Engineer: The target is a DUF6036 domain-containing protein from Thermoleophilia.

Target sequence: MTPQAEDPDARRPPDVERIFATLAAHDVDYVVVGGLAVQTHGHMRTTFDIDIYPRPTPDNLGRLADALRALEARALNPGSEEIDISAAMLPRATLWQFDSRDGAIDVLHDAPGAPPYEELRAGALVIQLGGLEIAIAGRDDLISMKRAGARPVDLDDLAVLTEPPPPDN

Starting minibinder: PPPKRITIPLEFFKAMVAVANIENREEKKEYIKDAKLSEEERRELLRILGGDREKREEILEIFRELGYEVEEEQ

Predicted structure:
Amino acid sequence: MTPQAEDPDARRPPDVERIFATLAAHDVDYVVVGGLAVQTHGHMRTTFDIDIYPRPTPDNLGRLADALRALEARALNPGSEEIDISAAMLPRATLWQFDSRDGAIDVLHDAPGAPPYEELRAGALVIQLGGLEIAIAGRDDLISMKRAGARPVDLDDLAVLTEPPPPDN
Amino acid sequence: PPPKRITIPLEFFKAMVAVANIENREEKKEYIKDAKLSEEERRELLRILGGDREKREEILEIFRELGYEVEEEQ
Repeated sequence: MTPQAEDPDARRPPDVERIFATLAAHDVDYVVVGGLAVQTHGHMRTTFDIDIYPRPTPDNLGRLADALRALEARALNPGSEEIDISAAMLPRATLWQFDSRDGAIDVLHDAPGAPPYEELRAGALVIQLGGLEIAIAGRDDLISMKRAGARPVDLDDLAVLTEPPPPDN
Repeated sequence: PPPKRITIPLEFFKAMVAVANIENREEKKEYIKDAKLSEEERRELLRILGGDREKREEILEIFRELGYEVEEEQ
């Protein structure tokens, strides 16, 4: 048996490039929400899961399940040890928390304060990142989701997202 | 109106992620070094950190160690 050496200080940040590339390779339709979306609107946040809101169709969720398996994802939700990731599994919780080879990924479904997916996608900011296009939830949709969440971190995000704009709009 | 589109340099995006997520200072420094941030990108990173004095000071120290110019006063 070969012992596995792990450096406890070597925990890496999410490899966003590899995660987004894997999602793109599986043709997954999604919008980035949560803390990463807040950062993309110009506000630093100290915690960093990649939060995604996928189009909730069976075909798309099947492609997401394939991408999560390619990332060697494992659900961290209580009671979900050894659950196979599938299109049918993903809608069963509002939030699935995955750990993966490339970092933590949270998958949302029917989240409070979120509009229907097509409206979320239409309002999204599209960023060009290393040859990929990534849809980031728009400011108004992020505000709506944060208000519905009402956790301490949501209230901090809400405060920075609702700061008055500079003069001249 | 057409969807808003912007380009974000990949290595700056990764540095921003690293600063937000990594606790280990030397690992954070390695990511920042690999990003090869421009002067403008370094200013932007510090601006984003404006409300977190301790983390901002850590990043300034890392910039000095990497040979970048640092601002003289707060």

Analyst: Every structure and binding change here is a computer prediction, not a measurement.

Engineer: Binder L10, in the first helix, rests against target E17, L129 and G130. Can I order L10→N without worrying about losing binding?

Analyst: No, binding is predicted to drop. The mutant has no reliable pose, so its contacts are unknown. A polar amide is probably a poor replacement for leucine beside the target's hydrophobic L129. The starting design remains the running best.

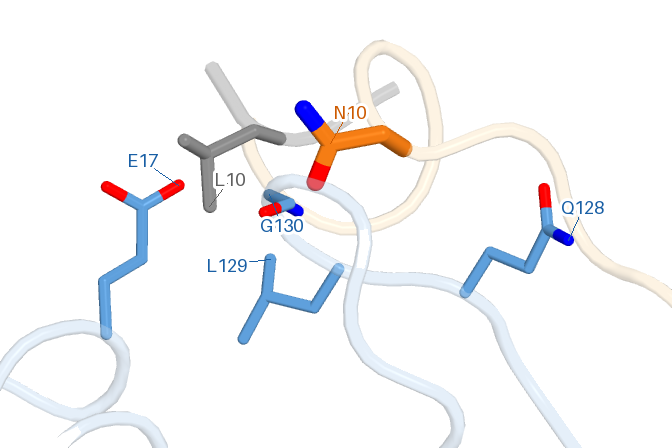
Binder L10→N near target E17, L129 and G130, with the old side chain gray, the new one orange and target residues blue. In every panel, a dashed line is a polar contact in that particular model; a bond that most other predictions lack is treated as absent in the text.

Engineer: Binder R5, on the first strand, touches target V126 and forms a salt bridge with E133. Binder I48, in the third helix, contacts target M44. State whether R5→D + I48→V is favourable or unfavourable for binding.

Analyst: Neither; it looks neutral in the prediction, so neither substitution is kept. D5 loses the salt bridge and only grazes target V126 and Q128, while binder K4 loses its backbone hydrogen bond to V126. V48 still touches target M44 and adds a backbone hydrogen bond to it. Either the losses matter little or that gain offsets them.

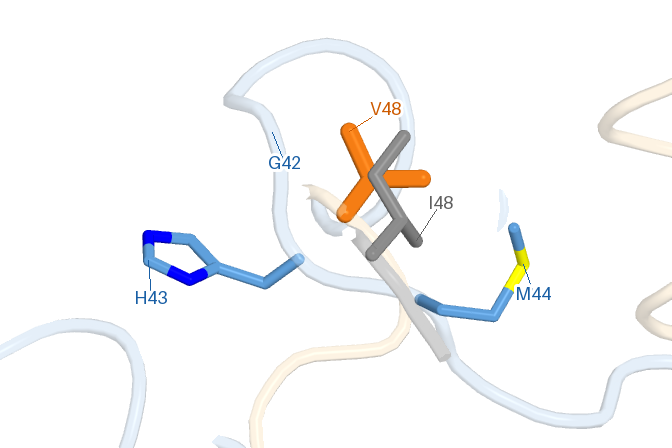
Binder I48→V beside target G42, H43 and M44.

Engineer: Binder I48 still sits against target M44, and G50, in the following loop, has no steady contact. What's the verdict on I48→M + G50→R?

Analyst: Favourable: predicted binding improves, and this becomes the running best. M48 touches target G42 as well as M44, and makes a backbone hydrogen bond with M44. R50 just brushes target P166, and binder Y31 loses contact with target P13. Flexible methionine may fit this target loop better, but the two substitutions can't be credited separately.

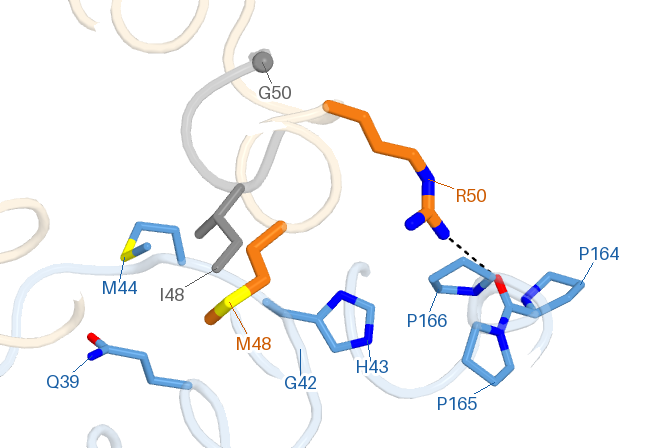
Binder I48→M + G50→R with target G42, M44 and P166.

Engineer: Binder F13, in the first helix, nestles among target V16, F20, L36, I127 and L129. What would you expect F13→Y to do to the strength of binding, if anything?

Analyst: Probably strengthen it, and Y13 joins the running best. The ring keeps those neighbours except F20, and now touches and hydrogen-bonds to target T40. Elsewhere, binder N21 gains target P14 and Y31 regains P13, while binder M16 and A20 lose target M44. Tyrosine likely suits this hydrophobic pocket because it preserves the ring and offers a hydroxyl to a polar partner.

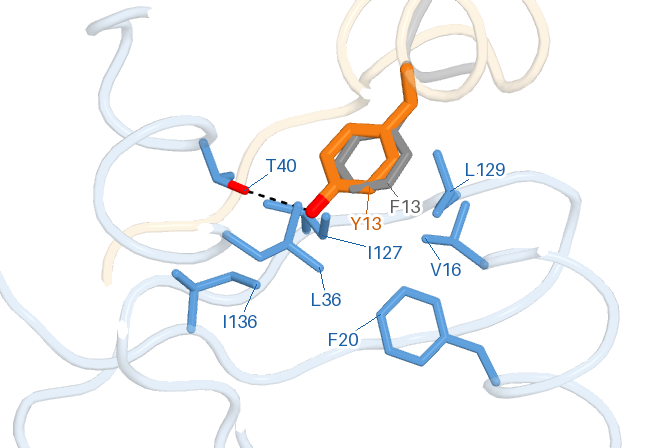
Binder F13→Y among target V16, F20, L36, T40, I127 and L129.

Engineer: Binder I8, on the strand, touches target I127 and pairs backbones with Q128. Binder M16, in the first helix, lies against target Q39 and makes a backbone hydrogen bond to it. Is I8→F + M16→S safe to order?

Analyst: No, binding likely drops, so the running best stands. F8 keeps its contacts and reaches target T40, but binder I6 loses target I127. S16 trades packing against Q39 for another hydrogen bond. The bulky ring may crowd the strand, or serine may leave too much surface uncovered.

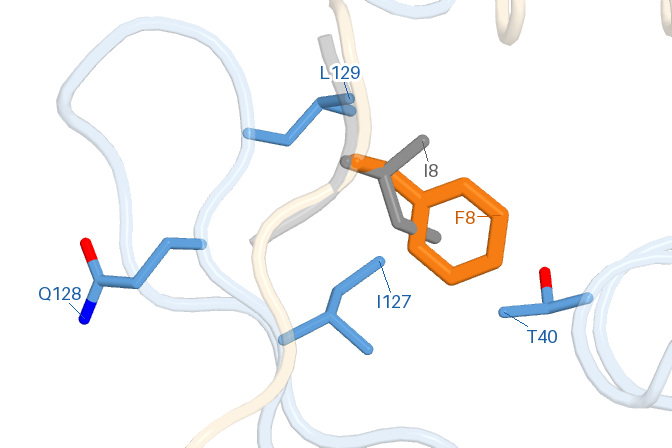
Binder I8→F beside target T40, I127 and Q128.

Engineer: Binder L10 contacts target E17, L129 and G130, and binder M16 still lies against target Q39. Is L10→D + M16→L favourable or unfavourable?

Analyst: Strongly unfavourable in the prediction, with no trustworthy pose, and the pair is dropped. Aspartate would put a negative charge near the target's acidic E17 and nonpolar L129. That fits the earlier result with asparagine, though L16 may share the blame.

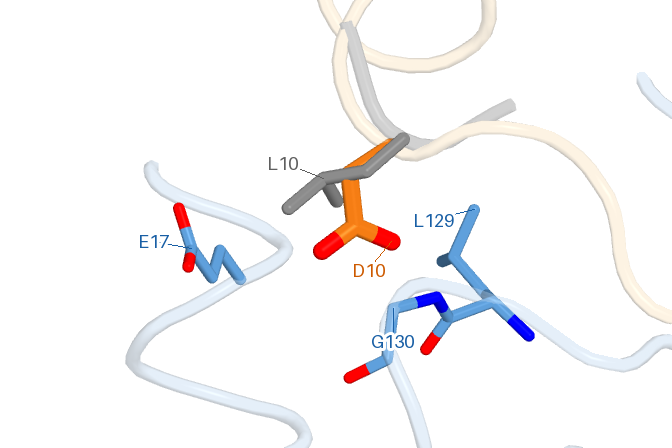
Binder L10→D, laid onto the earlier design's pose, near target E17, L129 and G130.

Engineer: Binder R5 touches target V126 and forms a salt bridge with E133. Binder I6 lies against target L125 and I127, with backbone hydrogen bonds to V126 and Q128. What's the verdict on R5→K + I6→M?

Analyst: Neutral. Predicted binding is about the same, and the running best stays. All those contacts survive, presumably because lysine keeps the charge, methionine stays hydrophobic, and strand pairing relies on the backbone.

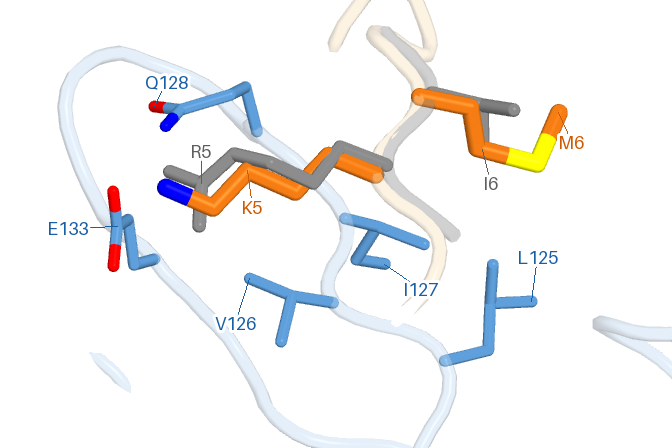
Binder R5→K + I6→M along target L125, V126, I127, Q128 and E133.

Engineer: Binder N21, late in the first helix, touches target P13, P14 and T47 and hydrogen-bonds to the backbone of target F48. Binder G51, in a loop, has no steady partner. What would you expect from N21→A + G51→H?

Analyst: Probably stronger binding, and both enter the running best. A21 retains only target P13, while H51 hydrogen-bonds to target E163. Binder R50 gains a hydrogen bond to the backbone of target G42, and binder M16 regains target M44 but loses its bond to Q39. Helix-friendly alanine may seat better, or the new loop bonds may help; the pair doesn't tell us which.

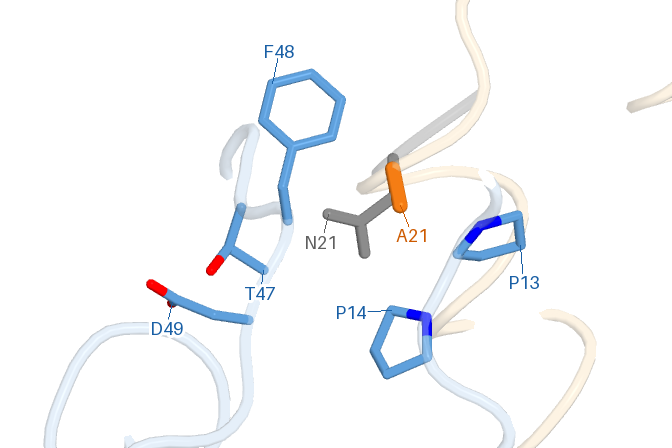
Binder N21→A near target P13, P14, T47 and F48.

Engineer: Binder I6 covers target L125 and I127 within the strand pairing, and binder H51 bonds to target E163. Can I order I6→R + H51→G without losing binding?

Analyst: Yes, predicted binding holds steady, though neither is carried forward. R6 keeps target L125 and the strand pairing, loses I127, and hydrogen-bonds to the backbone of T40. G51 gives up target E163, and binder A21 picks up target F48. The histidine's bond therefore seems dispensable, unless those gains compensate.

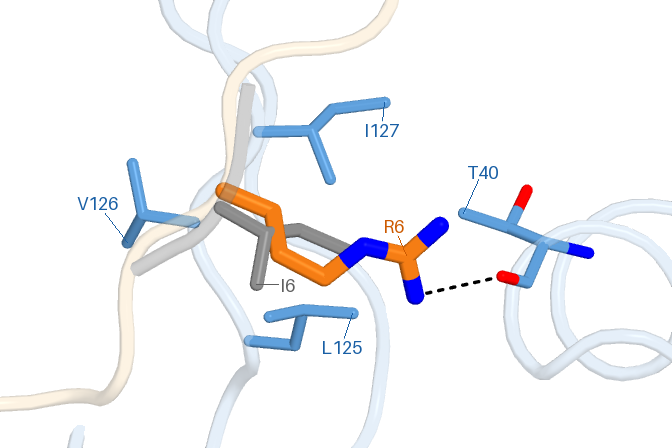
Binder I6→R with target T40, L125, V126 and I127.

Engineer: Binder M16 now touches target Q39 and M44, and binder V19, a helical turn along, also touches M44. State whether M16→N + V19→L is favourable or unfavourable.

Analyst: Unfavourable, as modelled, so the running best is unchanged. N16 keeps target M44 but swaps packing against Q39 for a backbone hydrogen bond. L19 has no steady contact, and binder A21 gains target F48. Thinner nonpolar cover around target Q39 and M44 is a plausible cause.

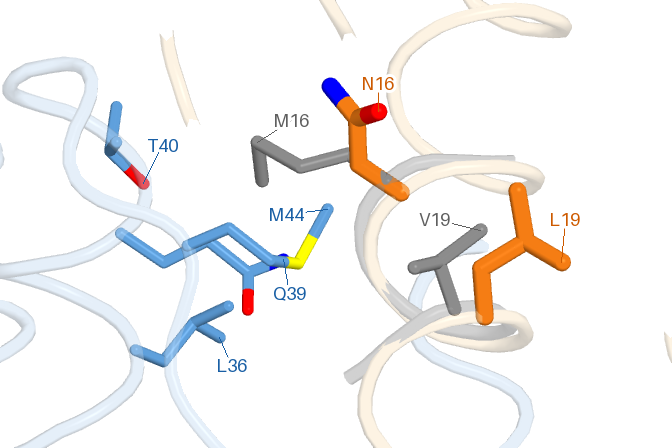
Binder M16→N + V19→L near target Q39 and M44.

Engineer: Binder A20, in the first helix, makes a backbone hydrogen bond with target T47. What's the verdict on A20→G?

Analyst: Favourable: binding is predicted to improve, making this the running best. G20 keeps the same bond and adds nothing, so the contacts don't explain the gain. Glycine usually destabilises helices, but losing the methyl might ease a close approach to the target loop.

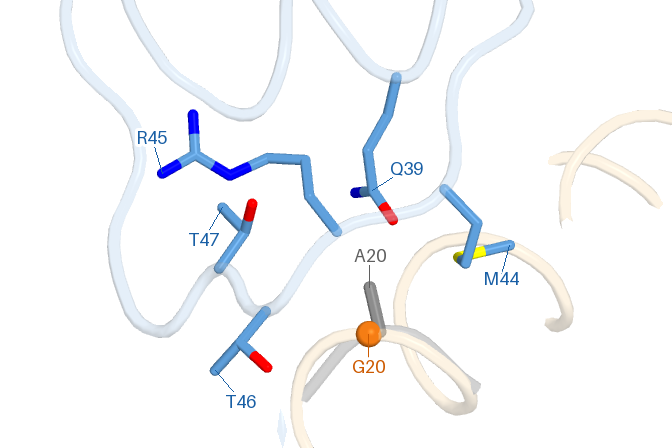
Binder A20→G beside target M44, R45, T46 and T47.

Engineer: Binder I8 touches target I127 and pairs with Q128, while binder V17, in the first helix, meets target P14 and V16. What would you expect I8→T + V17→W to do to binding?

Analyst: Probably weaken it greatly, so neither is kept. No dependable pose emerges. Threonine offers target I127 less hydrophobic surface, and tryptophan may be too large for valine's space, but either explanation is a guess.

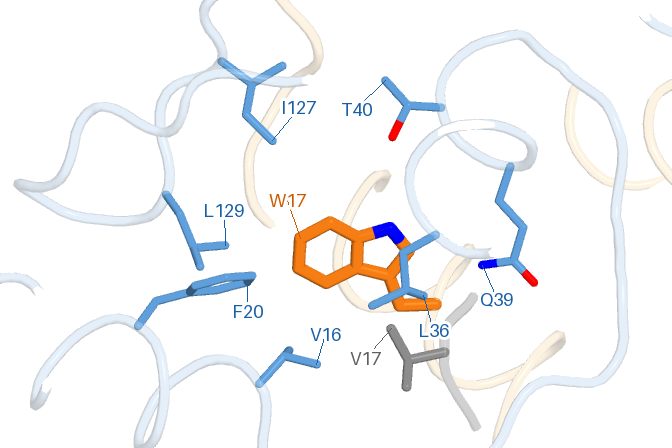
Binder V17→W near target V16, F20, L36 and Q39.

Engineer: Binder R5 still has target V126 and its salt bridge to E133. Can I order R5→Q without worrying?

Analyst: Yes, binding should hold steady by the prediction, and the running best keeps R5. Q5 touches target V126 and Q128 and makes an ordinary hydrogen bond to E133. Together with the aspartate and lysine mutants, this suggests that positive charge is optional here.

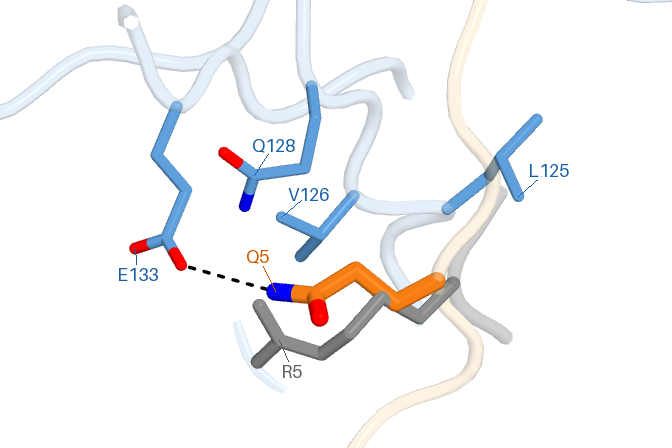
Binder R5→Q with target V126, Q128 and E133.

Engineer: Binder K14, in the first helix, forms a salt bridge with target E17. Binder M48 touches target G42 and M44, with a backbone hydrogen bond to M44. Is K14→R + M48→Q favourable or unfavourable?

Analyst: Very unfavourable for predicted binding, and both are left behind. R14 preserves the salt bridge. Q48 keeps its neighbours but loses the backbone bond, while binder M16 regains its bond to target Q39. I suspect the polar amide against target M44, since isoleucine, valine and methionine are all accommodated there, but R14 isn't cleared.

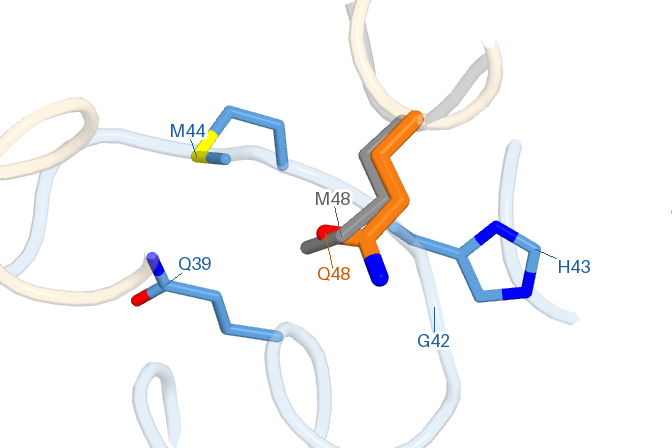
Binder M48→Q beside target G42, H43 and M44.

Engineer: Binder V17 contacts target P14 and V16, and binder K55, in the fourth helix, only skims target T46. What's the verdict on V17→F + K55→L?

Analyst: Unfavourable, with weaker predicted binding, so the running best holds. F17 adds target L36 and T47, and L55 grazes target M44. However, binder Y13 loses target V16 and binder Y31 loses target P13. The ring may gain its contacts by displacing its neighbours, consistent with the tryptophan mutant, although L55 could contribute.

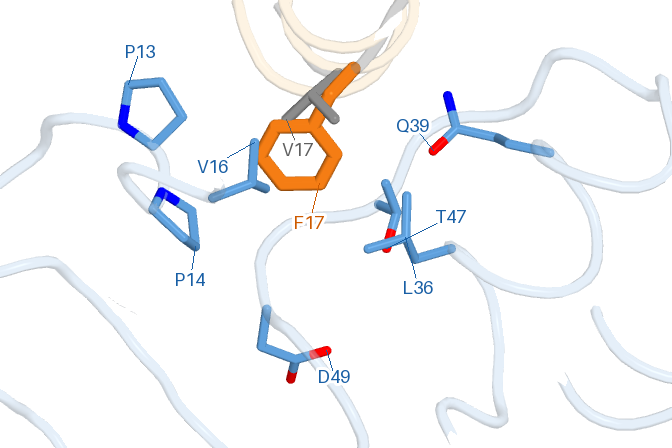
Binder V17→F among target P14, V16, L36 and T47.

Engineer: Which design comes out best overall?

Analyst: The one carrying F13→Y + A20→G + N21→A + I48→M + G50→R + G51→H. It has a confidently modelled interface and is predicted to bind far better than the start.

Final sequence: PPPKRITIPLEFYKAMVAVGAIENREEKKEYIKDAKLSEEERRELLRMLRHDREKREEILEIFRELGYEVEEEQ

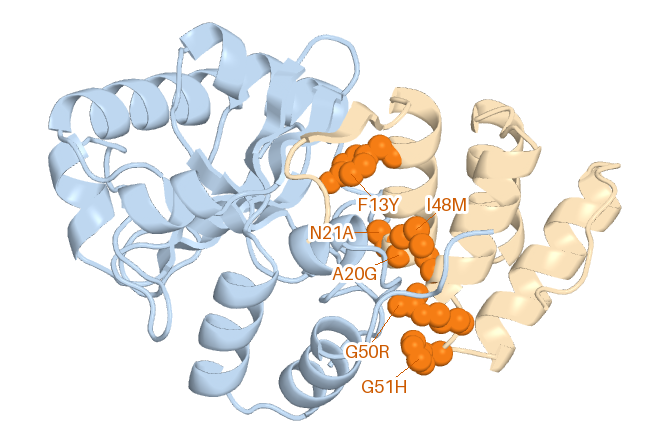
The final complex, with the target pale blue, the binder pale orange and side chains that differ from the start as orange spheres.

Engineer: What does this target want from a binder?

Analyst: The predictions favour a strand, binder residues 4 to 8, paired with target V126 and Q128. Positions 5 and 6 tolerate variety, while isoleucine is the safest choice at 8.

On the binder's first helix, they favour leucine at 10 beside target L129, tyrosine at 13 bonding to target T40, and glycine at 20 against target T47. These preferences rest on single substitutions. Binder K14 pairs with target E17 throughout the mutants that test it, but its importance is not isolated.

Paired substitutions suggest, less firmly, compact residues at binder 17 and 21, and nonpolar M16, V19 and M48 around target M44. Binder R50 and H51 both reach target E163 in the final model, though the histidine looks optional. The predictions argue against polar residues at binder 10, probably also at 16 and 48, and against large rings at 8 or 17, even when they add contacts.